# Shaping a nanobody against the RelE toxin

A lone tryptophan stands out in this site on RelE, the toxin of a bacterial addiction module. It sits on a helix among charged and polar residues, with strands and loops completing the surface. The structures and binding outcomes described here come from computer prediction, and none is measured.

Target sequence: MSRIVTFYKTIDGRCPIQYFLDSLPSKVTQKVTWILSLLEDLDVVPSSYFKKLVGTEEIWECRIQFGSNAYRIFCFFVDNSVIVLTHGFIKKSQKIPKYEIEKAEAYRRDFLERRKRHE

Starting nanobody: EVQLVESGGGLVQPGGSLRLSCAASGVTLRTATAGWFRQAPGKGREFVATHLRIGTNIRTNYADSVKGRFTISRDNAGNSVYLQMNSLRAEDTAVYYCLFQVFASPDDDELYDYWGQGTQVTVSS

Backbone model:
Amino acid sequence: MSRIVTFYKTIDGRCPIQYFLDSLPSKVTQKVTWILSLLEDLDVVPSSYFKKLVGTEEIWECRIQFGSNAYRIFCFFVDNSVIVLTHGFIKKSQKIPKYEIEKAEAYRRDFLERRKRHE
Amino acid sequence: EVQLVESGGGLVQPGGSLRLSCAASGVTLRTATAGWFRQAPGKGREFVATHLRIGTNIRTNYADSVKGRFTISRDNAGNSVYLQMNSLRAEDTAVYYCLFQVFASPDDDELYDYWGQGTQVTVSS
């Protein structure tokens, strides 16, 4: 199964995931790209790289390790074949901050509501 | 084994154009960073341009000296990279090298550079 990975944009055209990627060292961005290709290519992506967040409104996390830093990119599925990236952050503790999850959920709702209005 | 073959170099008048090509074999390079560097006589190798595909988005970067004149592009499979060079100047004279940078595995933080043999570009009246 092949999937498409694309970027969420706010109604005013801002792209939170792009801002995050632009903030990273080039080697880290390239590692992220490599890991995202697994989401595109593999039918089953190992949970060490890609995992559904329990207790959320259908949010998934893409997990990237580089050096001593753990990076997270939140995303959601559309039609089982499209993965929309919402934003990313550096994980600074074992527990993901609730506000990061709430942000991803708000972006997902915004995306889906706008998609409905164009149907 | 990875092999990179550049082509498209040559002699051109100032203001002219050339299109460089680099074909990669021996590895799947769709997600690699591809790029062009150049080396003028007696100088170090300097950055020209890079190309990276991130999902449906493409990220390109250019050296200030070539912005607006050079365009990097890539075929759909990602194994060939191109450099369209317009409005060429004498200072663009150099050997141009293509580069692909890859990670060997998702668990390896080491980025491996694969370089082509180089193609000469000479801009002269």

Numbering runs sequentially along each chain, without an antibody scheme. Target residues are labelled as such, and all others belong to the nanobody.

All three binding loops reach RelE. In CDR1, Arg30 pairs with target Glu40 and Asp41. CDR2 lies against the strand carrying target Val5 and Phe7, while CDR3 meets target Lys31, Trp34, Tyr49 and Phe66. Each design is made from the current lead, initially the starting nanobody, and its mutations carry forward only if it is predicted to do better.

## Alanine in place of Ile54, aspartate in place of Asn57

The predicted effect of this pair on affinity is detrimental. Both original CDR2 residues rest against target Phe7, and Ile54 also reaches target Leu21. Their replacements only graze this patch, and Thr56 loses its hydrogen bonds. Less bulk and more charge probably suit a hydrophobic surface poorly.

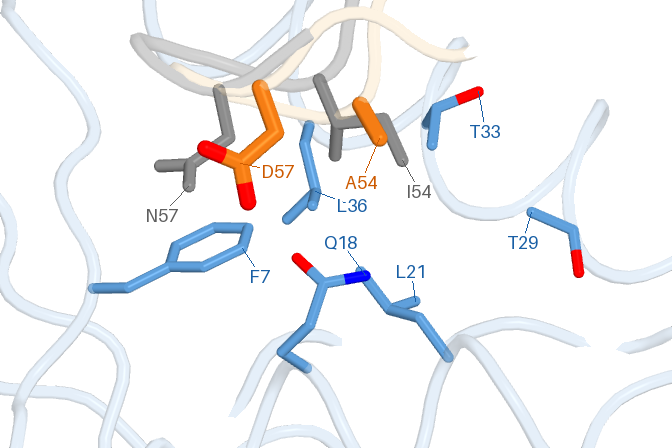
Ala54 and Asp57 near target Phe7, Gln18 and Leu21, with old side chains gray, new ones orange and target residues blue. Only one of the repeated predictions is pictured each time, with dashes for its possible hydrogen bonds; the text counts only contacts that most of the models share.

## Phenylalanine in place of Ile54, tyrosine in place of Phe103

The double substitution is predicted to enhance affinity, making this design the current lead. Phe54 keeps isoleucine's partners and adds target Thr29, Val32, Thr33 and Leu36, apparently filling the space between strand and helix. In CDR3, Tyr103 retains the ring's packing and gains a hydrogen bond to the backbone of target Lys27. Either mutation could supply the benefit.

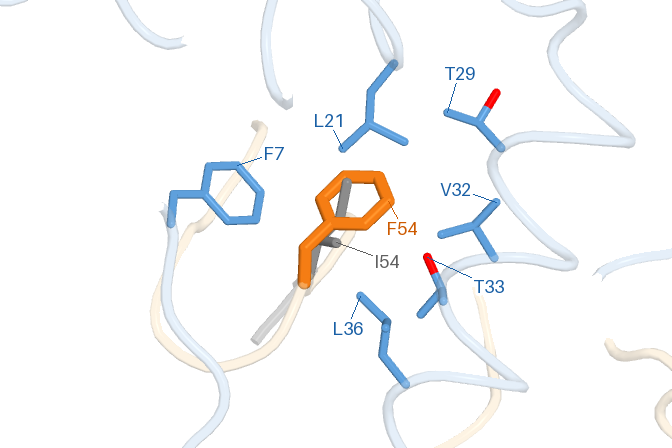
Phenylalanine in place of Ile54 among target Phe7, Leu21, Val32 and Leu36.

## Glycine in place of both Thr31 and Thr56

If tested, this design should come out far behind the current lead. Gly31 trades packing against target Trp34 for a backbone hydrogen bond to target Thr33. Gly56 loses the hydrogen bonds to target Val5 and Thr6, and Arg53 parts from target Glu40. Glycine's flexibility may loosen CDR2's pairing with the strand.

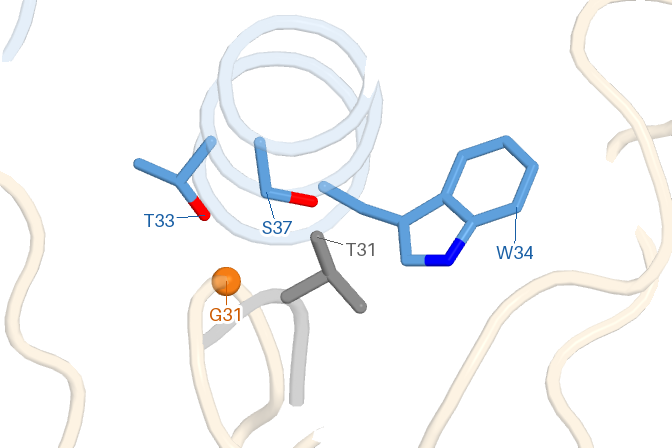
Glycine in place of Thr31 near target Thr33, Trp34 and Ser37, with the old binder overlaid on the new pose.

## Glycine in place of both Thr31 and Ala104, isoleucine in place of Pro106

Once these mutations are made, the nanobody is expected to bind more tightly, and it becomes the current lead. Gly31 gives up packing against target Trp34, which position 104 only brushes before and after. Ile106 keeps proline's contacts with target Lys31, Trp34 and Tyr49 but loses target Ile35. The contacts do not explain the gain, though Gly31's presence here points to Gly56 as the previous design's likelier problem.

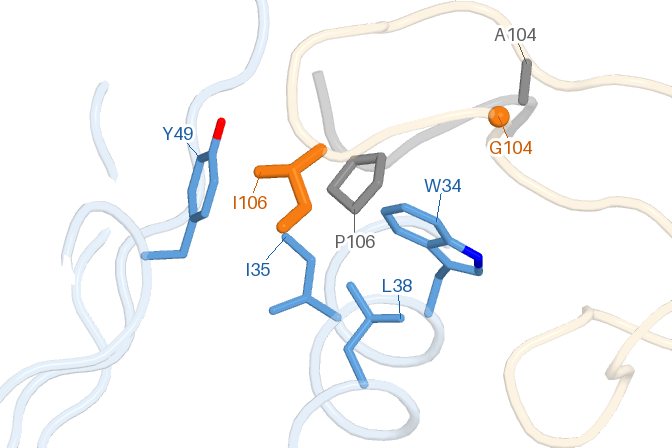
The new Ile106 and Gly104 with target Trp34, Ile35 and Tyr49.

## Isoleucine in place of Val102

The computed effect on affinity is beneficial, and this design takes over as the current lead. Valine has no stable partner, whereas isoleucine reaches target Trp34. With only one mutation, the credit is clear, and the likely reason is one more carbon lying against the broad indole ring.

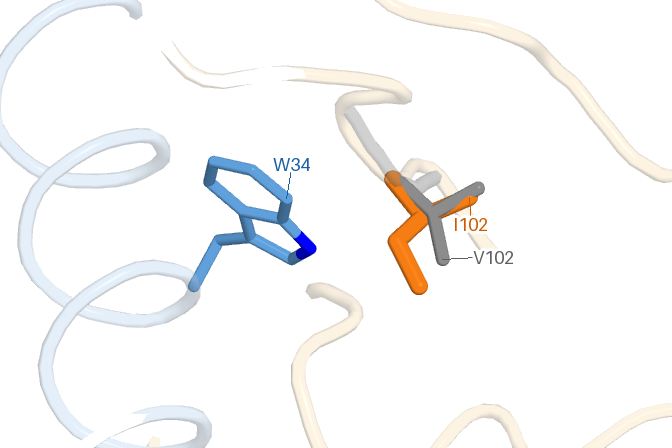
Isoleucine in place of Val102 beside target Trp34.

## Threonine in place of Gly31, aspartate in place of Asn57

These substitutions sharply reduce predicted affinity. Thr31 packs against target Trp34 and Ser37, and Asp57 still lies on target Phe7, so contacts alone explain little. Burying a carboxylate beside that ring may be costly, which would fit both designs containing Asp57.

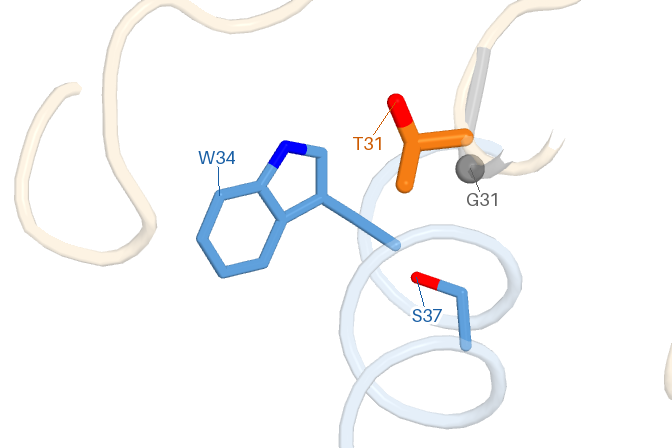
Threonine in place of Gly31 beside target Trp34 and Ser37.

## Isoleucine in place of Thr33, lysine in place of Tyr103, arginine in place of Asp109

Put to the test, this design should trail the current lead badly. No reliable pose emerges, so its contacts are unknown. In the lead, Thr33 hydrogen-bonds to target Gln30, while Tyr103 packs against target Lys31 and Asp109 forms a salt bridge with it. Two new positive charges could repel that lysine.

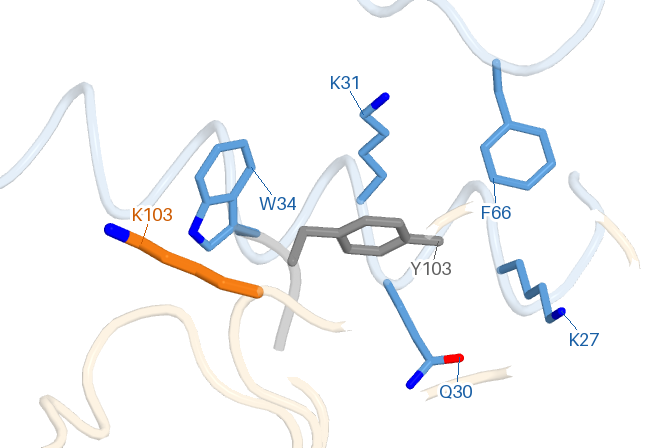
Lysine in place of Tyr103, overlaid on the earlier pose near target Lys27, Lys31 and Phe66.

## Isoleucine in place of Thr33, glutamate in place of Asp108, asparagine in place of Asp109

With these changes, the modelled nanobody binds much more loosely. Ile33 lacks a hydroxyl to offer target Gln30. At target Lys31, position 108 loses its backbone hydrogen bond and Asn109 turns a salt bridge into a neutral hydrogen bond. The weakened polar network plausibly explains the drop.

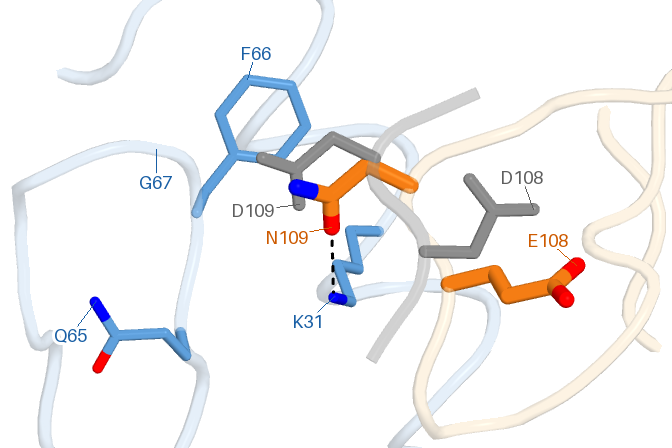
The new Asn109 and Glu108 near target Lys31, Phe66 and Gly67.

## Tyrosine in place of Ser105, tryptophan in place of Ile106

No real effect on affinity is expected, so the current lead stays. Tyr105 packs against target Trp34 and Leu38, where serine offers little. Trp106 gives up isoleucine's packing, and its backbone hydrogen bond moves from target Lys31 to target Tyr49. Gains and losses may cancel.

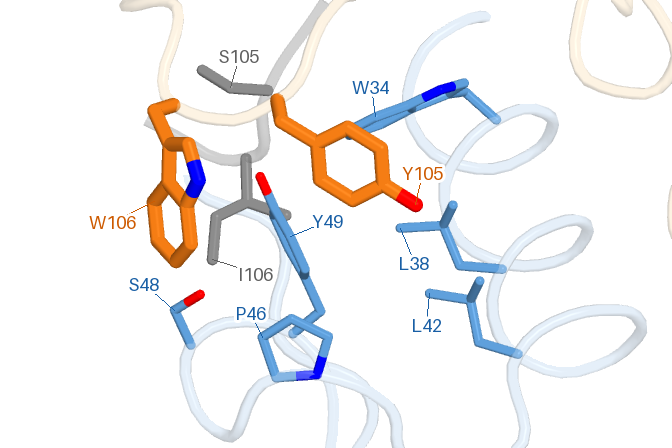
The new Trp106 and Tyr105 near target Trp34, Leu38 and Tyr49, with the old binder overlaid on the new pose.

## Glutamine in place of Thr33, tryptophan in place of Ile102, glutamate in place of Tyr103

The triple substitution greatly reduces computed affinity. Trp102 still meets target Trp34, but Gln33 loses the hydrogen bond to target Gln30. Glu103 retains only packing with target Trp34, surrendering tyrosine's contacts with target Lys27, Gln30, Lys31 and Phe66. A flexible acid seems a poor substitute for the ring.

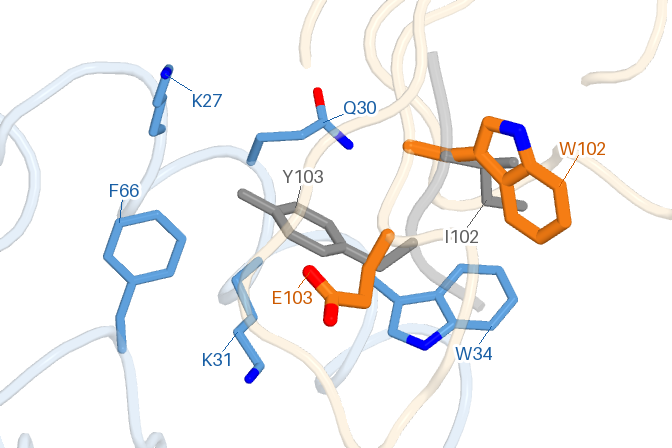
The new Glu103 and Trp102 near target Lys31, Trp34 and Phe66.

## Leucine in place of Ile102, aspartate in place of Tyr103

If tested, this pair should fall well short of the current lead. Leu102 slips almost clear of target Trp34. Asp103 gains a salt bridge to target Lys31 but sheds most of tyrosine's contacts, suggesting that a charge pair cannot repay the lost packing.

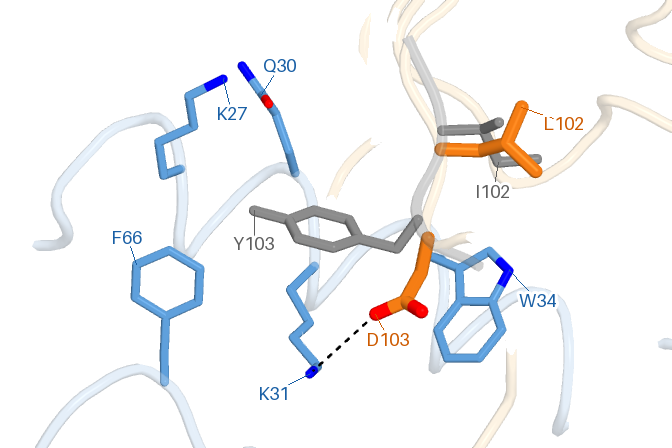
The new Asp103 and Leu102 near target Gln30, Lys31 and Trp34.

## Tyrosine in place of Arg30, leucine in place of Ser105, glutamate in place of Asp109

Once mutated this way, the nanobody is predicted to bind about as before. Tyr30 exchanges two salt bridges for packing against target Asp41, and Glu109 loses the bridge to target Lys31. However, Asp108 takes up that bridge and Leu105 gains packing with target Trp34 and Tyr49, which may compensate.

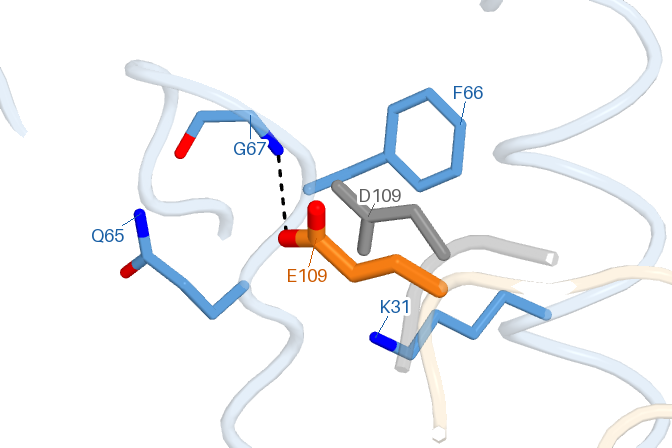
Glutamate in place of Asp109 near target Lys31, Phe66 and Gly67.

## Asparagine in place of Ala32, glutamate in place of Asp109

The expected effect on affinity is unfavorable. Position 32 loses only a marginal contact. Glu109 keeps the salt bridge but swings from target Phe66 and Gly67 toward target Trp34 and Tyr49. Thr33 and Ile102 lose their partners, perhaps because the longer acid shifts the loops.

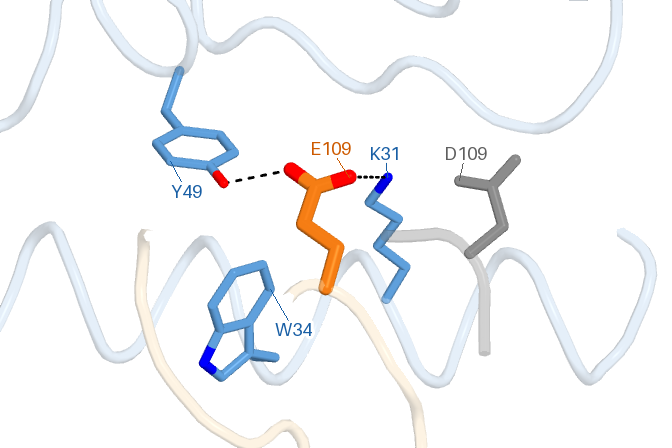
Glutamate in place of Asp109 near target Lys31, Trp34 and Tyr49, with the old binder overlaid on the new pose.

## Lysine in place of Arg30, threonine in place of Ser105, glutamate in place of Asp109

These substitutions lower modelled affinity. Lys30 holds target Asp41 but misses target Glu40, and Thr105, like serine, hardly engages. Glu109 again turns toward target Tyr49 as Ile102 leaves target Trp34. Conserving charge apparently does not guarantee the same geometry.

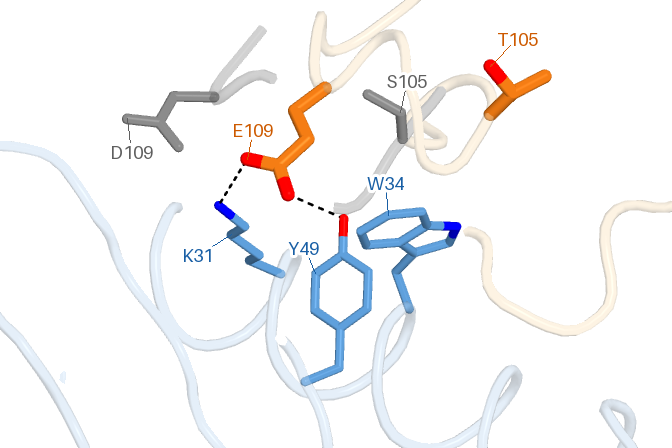
The new Glu109 and Thr105 near target Lys31, Trp34 and Tyr49, with the old binder overlaid on the new pose.

## Isoleucine in place of Thr56

In a test, this design should finish behind the current lead. The backbone pairing with target Val5 survives, but the hydrogen bond to target Thr6 becomes simple packing. Since both side chains are beta-branched, the missing hydroxyl is the likely cause.

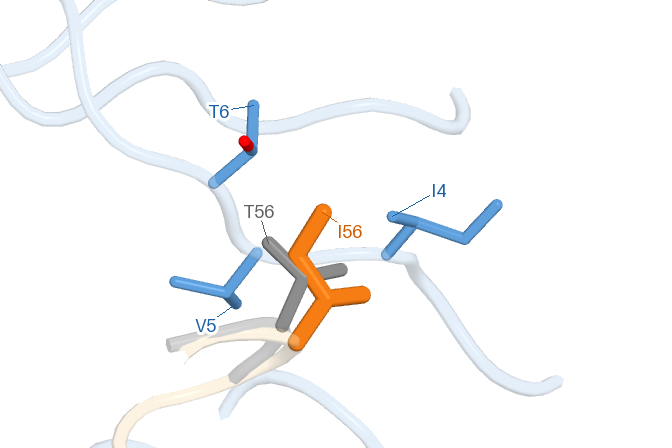
Isoleucine in place of Thr56 beside target Ile4, Val5 and Thr6.

## Alanine in place of Tyr103

With this mutation, the nanobody is predicted to bind more loosely. Alanine keeps the backbone hydrogen bond and packing with target Trp34 but loses tyrosine's other partners, and Thr33's hydrogen bond disappears too. This single change isolates the value of the tyrosine side chain.

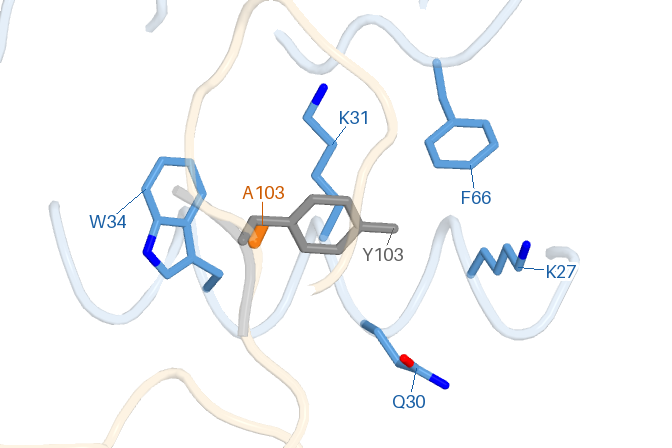
Alanine in place of Tyr103 among target Lys27, Gln30, Lys31, Trp34 and Phe66.

## Isoleucine in place of both Thr33 and Arg53, tyrosine in place of Leu52

The predicted effect on affinity is strongly detrimental. Tyr52 rests on target Thr29 as leucine does, but Ile33 loses the hydrogen bond to target Gln30, and Ile53 the salt bridge to target Glu40. CDR3 also sheds contacts, so the damage is probably shared.

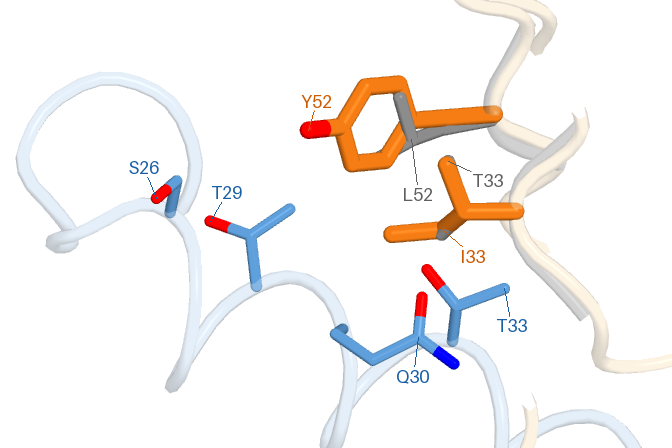
The new Tyr52 and Ile33 near target Thr29, Gln30 and Thr33.

## What RelE wants from a binder

The best design is the one that introduces Ile102, on top of Gly31, Phe54, Tyr103, Gly104 and Ile106. It is predicted to bind far better than the starting nanobody, with a confidently modelled interface.

Final sequence: EVQLVESGGGLVQPGGSLRLSCAASGVTLRGATAGWFRQAPGKGREFVATHLRFGTNIRTNYADSVKGRFTISRDNAGNSVYLQMNSLRAEDTAVYYCLFQIYGSIDDDELYDYWGQGTQVTVSS

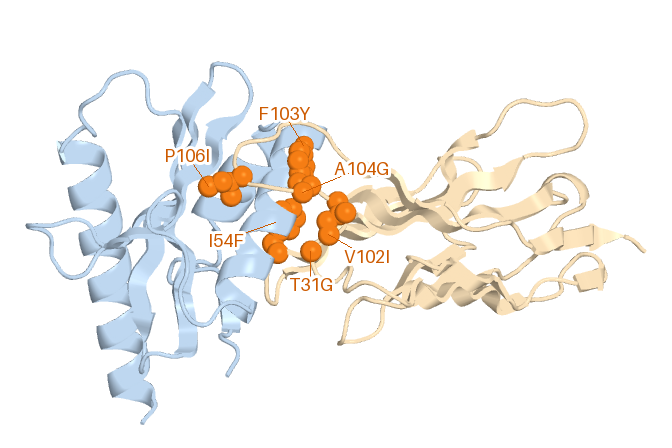
The final complex, with RelE pale blue, the nanobody pale orange and side chains that differ from the start as orange spheres.

The predictions favor packing in two regions. An aromatic ring at position 54 spans the patch from target Phe7 to target Leu36. In CDR3, isoleucines at 102 and 106 lie against target Trp34, while tyrosine at 103 reaches from the helix to target Phe66.

Around these, they favor well-fitted polar groups: threonine at 56 for the strand, threonine at 33 for target Gln30, and aspartate at 109 for target Lys31. Arginines at 30, 53 and 59 meet the target's acids. Of these polar residues, only Thr56 is tested alone, and Arg30 and Asp109 prove replaceable in one combination.

The predictions argue against charge or a small side chain at 103 and against losing the hydroxyl at 56. More tentatively, because the mutations come in groups, they disfavor alanine at 54, aspartate at 57, replacing Thr33 and removing the negative charge at 109.